Scientist: The target is a TlpA family protein disulfide reductase from Pseudomonadota, and the site is made mostly of loops.

Its sequence is: MGYTWRLVSVASAAPVRPEPAPPMALYATPRPVPNIRFQNADGRTLNLADFRGKVLLVNLWATWCTPCREEMPTLDQLQAHLGGPEFQVLAISQDVAGADAVKAFFRKIGIRHLNLYVDKTGHSAEQLGVFGIPTTVLIDRKGRALGRRAGAADWDSPAVIALIRRIVGTPQRSVTH

The starting minibinder, 78 residues long, is: DDFMEIFAKYFYEFLKEMKEKYGGDLEKVLDEVMKKIENDEFSLGDYWRFQREIGPKYQDDYIKFFKKMTKKELEFEQ

A model of the two together, with the target as the first chain:
């Protein structure tokens, strides 16, 4: 367990440090991912296939989960820094109470950039083979898993931003000559 | 052993610890899940159903168990 990633410690005692590794090891080969289902704030059912073409950081969490709550601001900041046509954080709440519980929580802690997603059934966590929350899965543009992390992390760190930028790459236009 | 078998064995011990520590109100729910494990009928879906029921109230116990199983999963994948 790395002490350098505690949000409180970073804010209050920002020591000079070498650039840390990102908080997940990438798989040697991308792995298939089930087309999990969830709902947006309006109750519309979505699945991972609706997000093809984007790099995704899928985060399974719940409002009652203390380490989930502790890392949530870093996911919001990551979305603010890198969110757009090429990348999105998909924070999917496992709360049985659904969207209203998440809305109240986002308002309470000042979440401003994350979109609201919920899975009231818990089937998404089961399909992903997840044994606990928070769990975060990095998914490429083709919908394959590049790596995952069980447990909280600092998701707006330079190492995470650099990793995601490398995976996204620069936008490219076809140039015919 | 696949990791689900390893997980079920450790989860069974966790349920025993919870039964000893809290007893009473949890006992029926704990016994039902332990019986599924004993009968080789336990699934990850059963775990998540249980987790959503007890996780909010017994978060400290859950976090300790989750941290333990995270280490076991890493060891298994190596």
């Amino acid at each position: 367990m790395g002490y350098t990633w505690r949000l409180v410690s970073v804010a209050s005692a920002a020591p000079v440090r070498p650039e840390p590794a990102p908080p997940m090891a990438l798989y040697a080969t991308p792995r298939p991912v089930p087309n999990i289902r969830f709902q947006n704030a309006d109750g519309r059912t979505l699945n991972l296939a609706d997000f093809r073409g984007k790099v995704l950081l899928v985060n399974l969490w719940a409002t009652w989960c203390t380490p989930c709550r502790e890392e949530m601001p870093t996911l919001d900041q990551l979305q603010a820094h890198l969110g757009g046509p090429e990348f999105q954080v998909l924070a999917i709440s496992q709360d049985v109470a659904g969207a209203d519980a998440v809305k109240a929580f986002f308002r309470k802690i000042g979440i401003r950039h994350l979109n609201l997603y919920v899975d009231k059934t818990g089937h998404s966590a089961e399909q992903l083979g997840v044994f606990g929350i928070p769990t975060t899965v990095l998914i490429d543009r083709k919908g394959r898993a590049l790596g995952r992390r069980a447990g909280a992390a600092d998701w707006d760190s330079p190492a995470v931003i650099a990793l995601i930028r490398r995976i996204v790459g620069t936008p490219q236009r076809s140039v015919t000559h | 052993d696949d990791f689900m078998e390893i997980f079920a064995k450790y989860f069974y011990e966790f349920l025993k610890e919870m039964k000893e520590k809290y007893g009473g109100d949890l006992e029926k729910v704990l016994d039902e899940v332990m019986k599924k494990i004993e009968n080789d009928e336990f699934s990850l879906g059963d775990y998540w159903r249980f987790q959503r029921e007890i996780g909010p109230k017994y978060q400290d116990d859950y976090i300790k168990f989750f941290k333990k199983m995270t280490k076991k999963e890493l060891e298994f994948e190596q």

How do they meet?

Colleague: Binder helices 1, 3 and 4 surround target F131, while helices 3 and 4 also reach target W64 to P67. Structures and outcomes here are all predictions, with no measurements behind them. Each trial mutates the baseline, the best binder so far, and is compared with it.

Scientist: What does P56M/F66H do?

Colleague: It ranks worse. M56 still touches target W64. In helix 4, H66 gains a hydrogen bond to the backbone of target I133 but loses phenylalanine's packing against target F131 and A150, possibly a poor trade. Binder Q59 also loses its bonds to target T66.

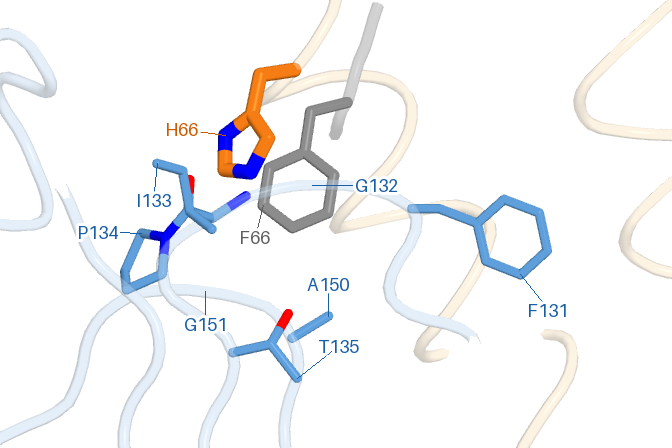
F66H near target F131, I133 and A150, with the old side chain gray, the new one orange and target residues blue. These views use one predicted model apiece and draw its polar contacts as dashes; only those that persist from model to model count as bonds in the text.

Scientist: And F7V/W48Y/Q59E?

Colleague: Predicted binding is far weaker, with no reliable placement. W48, in helix 3, normally spans target A125, E126 and V130 to I133, hydrogen bonding to the V130 backbone. Tyrosine may not match that reach, though the other mutations could contribute.

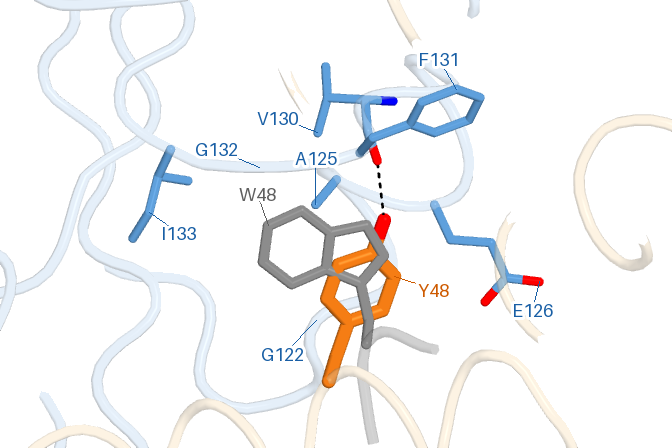
W48Y near target A125, E126, V130 and F131.

Scientist: What about F7L/R52L/Q59G?

Colleague: It ranks far better and becomes the baseline. L7 keeps contact with target F131. Position 52 exchanges arginine's bonds to the backbone of target K120 and T121 for leucine packing on target Q94 and T121, retaining V96. G59 gives up glutamine's hydrogen bonds, while binder I63 gains target C65. Nonpolar packing may suit these patches, but no mutation is isolated.

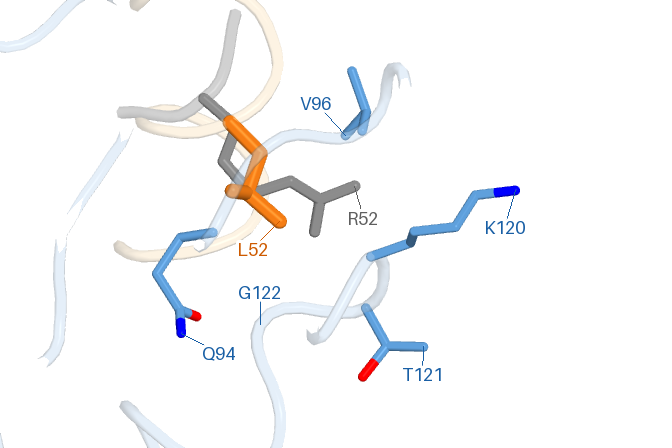
R52L near target Q94, V96 and T121.

Scientist: How does L44W/P56E/I63V fare?

Colleague: The modelled interface deteriorates sharply, leaving the pose uncertain. Tryptophan might crowd leucine's place against target E126, G129 and F131, and glutamate puts a charge where proline meets target W64.

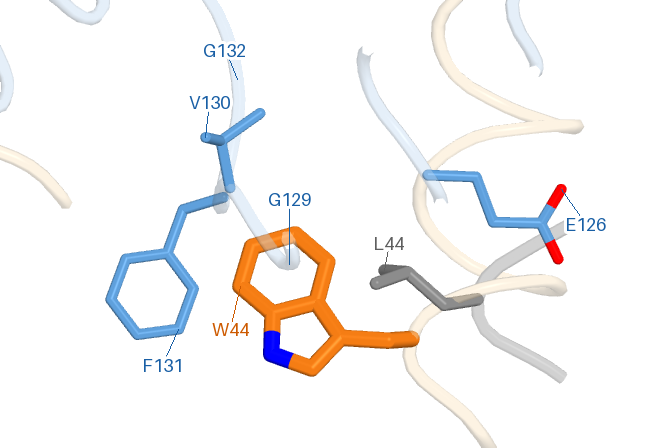
L44W near target E126, G129 and F131.

Scientist: And I63D/E73Y, both in helix 4?

Colleague: That is predicted to bind far worse, and its contacts cannot be assigned. In the baseline, E73 lies against target F131 and I63 covers target C65 and P67. Burying aspartate on that nonpolar pair is plausibly costly.

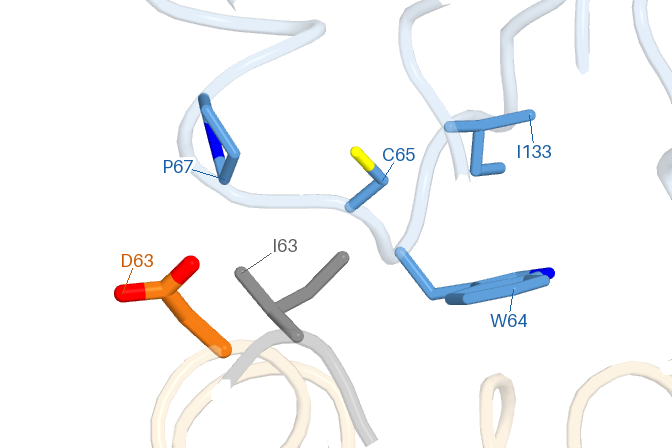
I63D near target C65 and P67.

Scientist: What happens with L7A/L44A/G55A/E73L?

Colleague: It ranks far worse, without a dependable pose. Binder L7, L44 and E73 all touch target F131 beforehand, so trimming both leucines may leave that ring poorly covered.

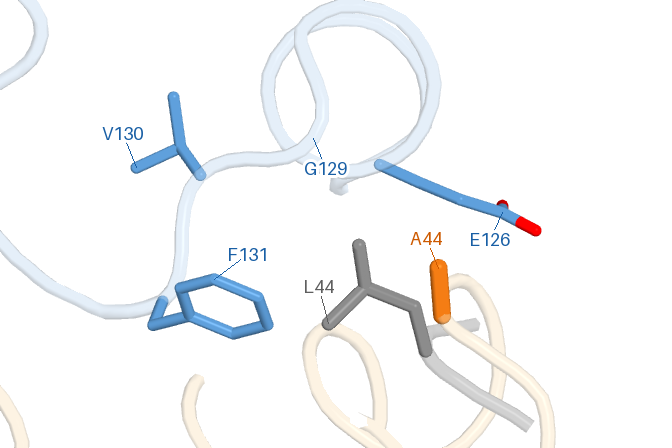
L44A near target E126 and F131, with the variant laid onto the earlier pose.

Scientist: What of I63D/T70I?

Colleague: Predicted binding is much weaker, and no clear arrangement emerges. T70I alters a contact with target A150, but the recurrence of I63D points toward the charge facing target C65 and P67.

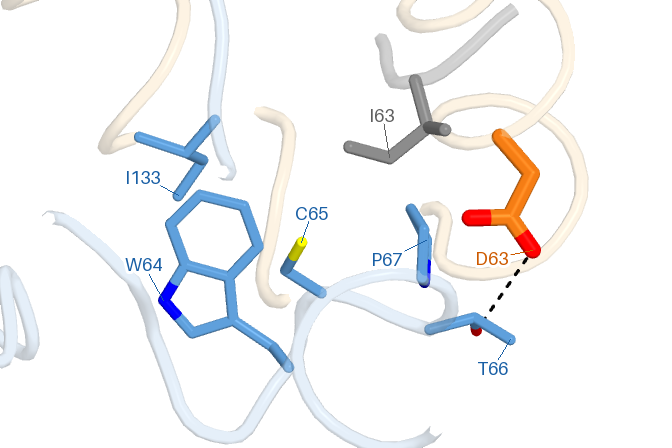
I63D near target C65, T66 and P67.

Scientist: And L52F/G55I/I63K?

Colleague: This is expected to reduce affinity greatly, and the pose is unresolved. Lysine brings the opposite charge to position 63, while added bulk could crowd target V96 at position 52 and target W64 at 55.

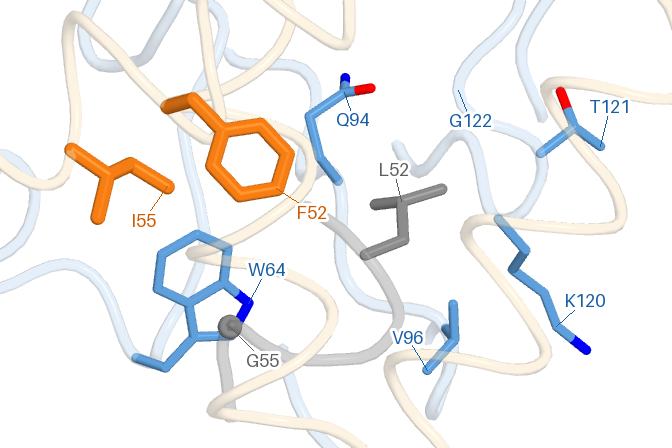
L52F/G55I near target W64, Q94 and V96, with the variant laid onto the earlier pose.

Scientist: How about L30A/V33A/Q51I/G55A?

Colleague: The modelled interface improves, and all four carry forward. A55 rests on target W64, which glycine only grazes, so its methyl may fill a small gap. Position 51 still just brushes that ring, and 30 and 33, in helix 2, make no lasting target contact. Binder W48 loses target I133, and L52 loses target T121. Credit cannot be divided.

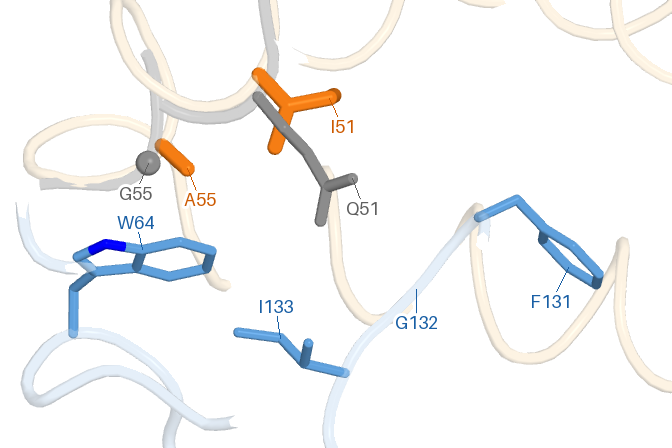
Q51I/G55A near target W64 and I133.

Scientist: What does L7N/G45Y/T70W give?

Colleague: It ranks far worse. N7 still meets target F131, Y45 packs against target H123 and E126, and W70 against target A150. But the binder shifts, perhaps to accommodate the rings, separating its P56, F66 and E73 from target W64, I133 and F131, respectively.

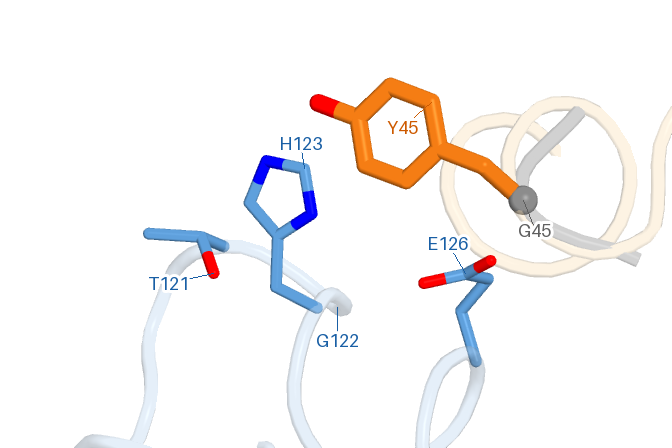
G45Y near target H123 and E126, with the old binder laid onto the new pose.

Scientist: And L44V/P56A, in helix 3?

Colleague: Predicted binding is far weaker. V44 keeps target E126 but loses G129 and F131, A56 leaves target W64, and binder W48 loses target E126. Packing thins at both ends of the helix, and either loss might matter.

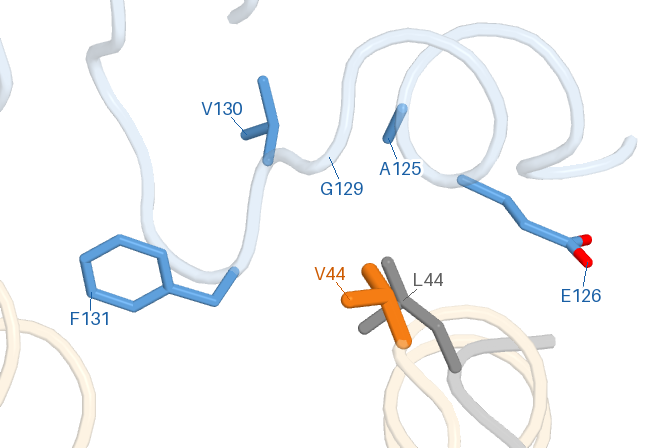
L44V near target E126, G129 and F131.

Scientist: What about L7E/I51L/A55V/F66Y?

Colleague: It is predicted to bind much worse, with no trustworthy pose. Possible causes include a charge beside target F131, branching against target W64, and a hydroxyl where binder F66 fits against target G132, I133 and A150.

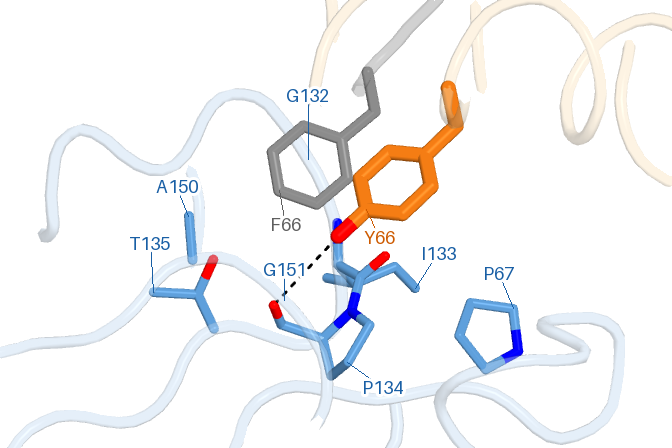
F66Y near target G132, I133 and A150.

Scientist: How does L44V/D60S/Y62F/E73M compare?

Colleague: It ranks about the same, so the baseline stays. V44 and M73 touch target F131. S60 makes no steady contact, and F62 loses tyrosine's packing on target W64 and bond to the target F131 backbone. New contacts from binder I51 and F66 to target W64 may compensate. Since valine is tolerated here, P56A looks the likelier problem in L44V/P56A.

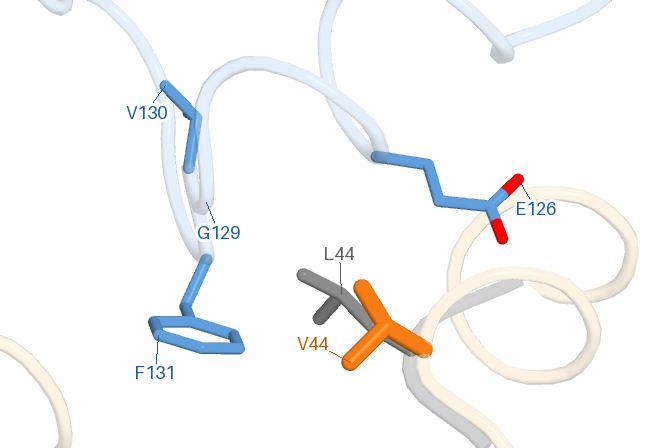
L44V near target E126, V130 and F131.

Scientist: And K67E/E73Y?

Colleague: That is expected to enhance affinity and becomes the baseline. Y73 retains the contact with target F131, where an aromatic ring may fit better than glutamate. Position 67 has no steady target contact either way, while binder D60 gains a hydrogen bond to target T66. Either mutation could contribute.

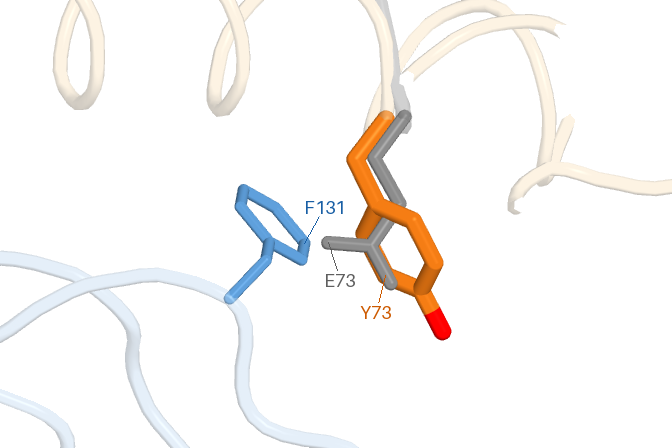
E73Y beside target F131.

Scientist: What comes of L7I/G45L/L52I/P56A?

Colleague: The modelled interface deteriorates greatly. I7 keeps target F131 and L45 gains packing on target H123 and E126, but I52 only skims target Q94 and V96, as A56 does target W64. The looser fit may outweigh the additions.

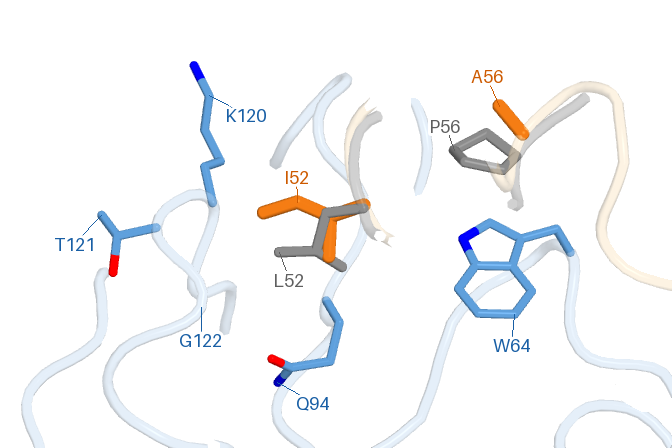
L52I/P56A near target W64, Q94 and T121, with the old binder laid onto the new pose.

Scientist: And I6L/I63D?

Colleague: It ranks far worse. Position 6 has no steady target contact before or after, whereas D63 loses isoleucine's hold on target C65 and P67. This is the clearest suggestion that the patch needs a nonpolar partner.

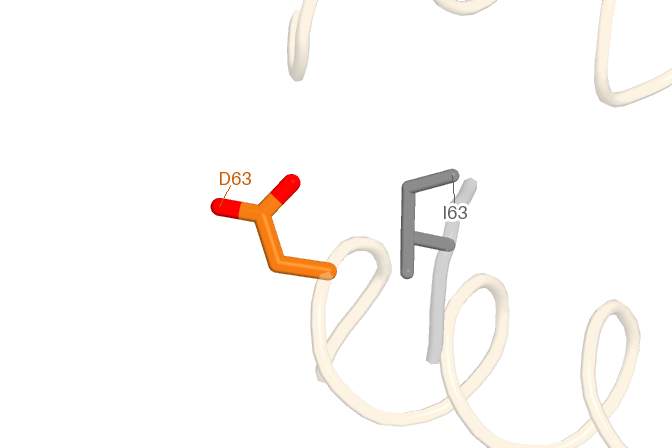
I63D, with the old binder laid onto the new pose and no target residue close enough to draw.

Scientist: What does V29I/Y47H do?

Colleague: Predicted binding is much weaker, and the placement is uncertain. V29 has no regular target contact, but Y47, in helix 3, both packs against target F131 and bonds to its backbone. Histidine may be too short to do both.

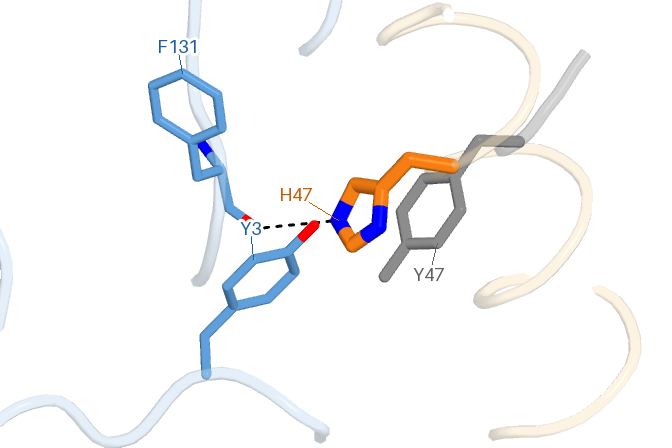
Y47H near target Y3 and F131.

Scientist: And F3V/L7M/Y47F/I63V?

Colleague: It is predicted to bind far worse. V3, M7 and F47 still touch target F131, and V63 keeps target C65 and P67. However, F47 lacks the hydroxyl for the backbone bond, binder W48 and M69 lose target F131, and P56 loses target W64. Any of these losses could matter.

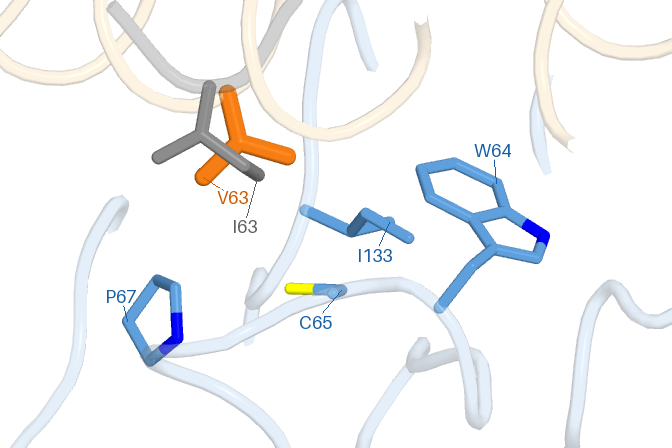
I63V near target C65 and P67.

Scientist: Which design is best overall?

Colleague: The one carrying F7L/L30A/V33A/Q51I/R52L/G55A/Q59G/K67E/E73Y. It ranks far better than the start, with a confidently predicted interface.

Its sequence is: DDFMEILAKYFYEFLKEMKEKYGGDLEKVADEAMKKIENDEFSLGDYWRFILEIAPKYGDDYIKFFEKMTKKYLEFEQ

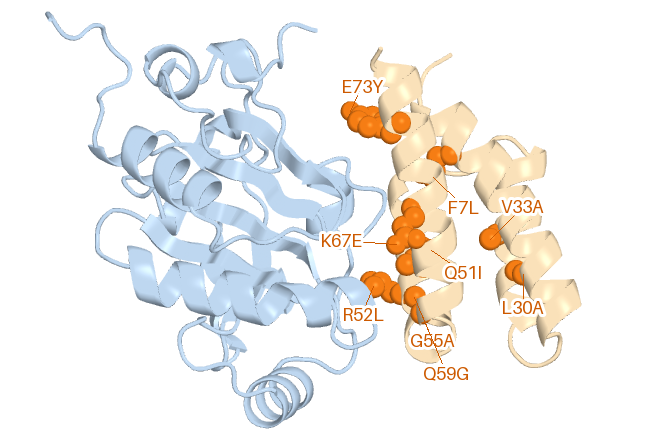
The final complex, with the target pale blue, the binder pale orange and side chains that differ from the start as orange spheres.

Scientist: So what does this target want from a binder?

Colleague: The predictions favor enclosing target F131 in aromatic and nonpolar side chains, here binder F3, L7, Y47, W48, F66, M69 and Y73. Binder Y47, W48 and Y62 also hydrogen bond to that loop's backbone, though Y62 appears replaceable. Nearby, L44 covers target E126 and G129, and T70 meets target A150.

Elsewhere they favor leucine at 52 against target Q94 and V96, compact alanine and proline at 55 and 56 against target W64, and isoleucine at 63 against target C65 and P67, with D60 bonding to target T66.

They disfavor charge at 63 most consistently. Replacing Y47, W48, P56 or F66, putting polar residues at 7, or adding bulk at 45 or beyond alanine at 55 also accompanies weaker predicted binding. Every trial combines mutations, so these individual preferences remain inferences.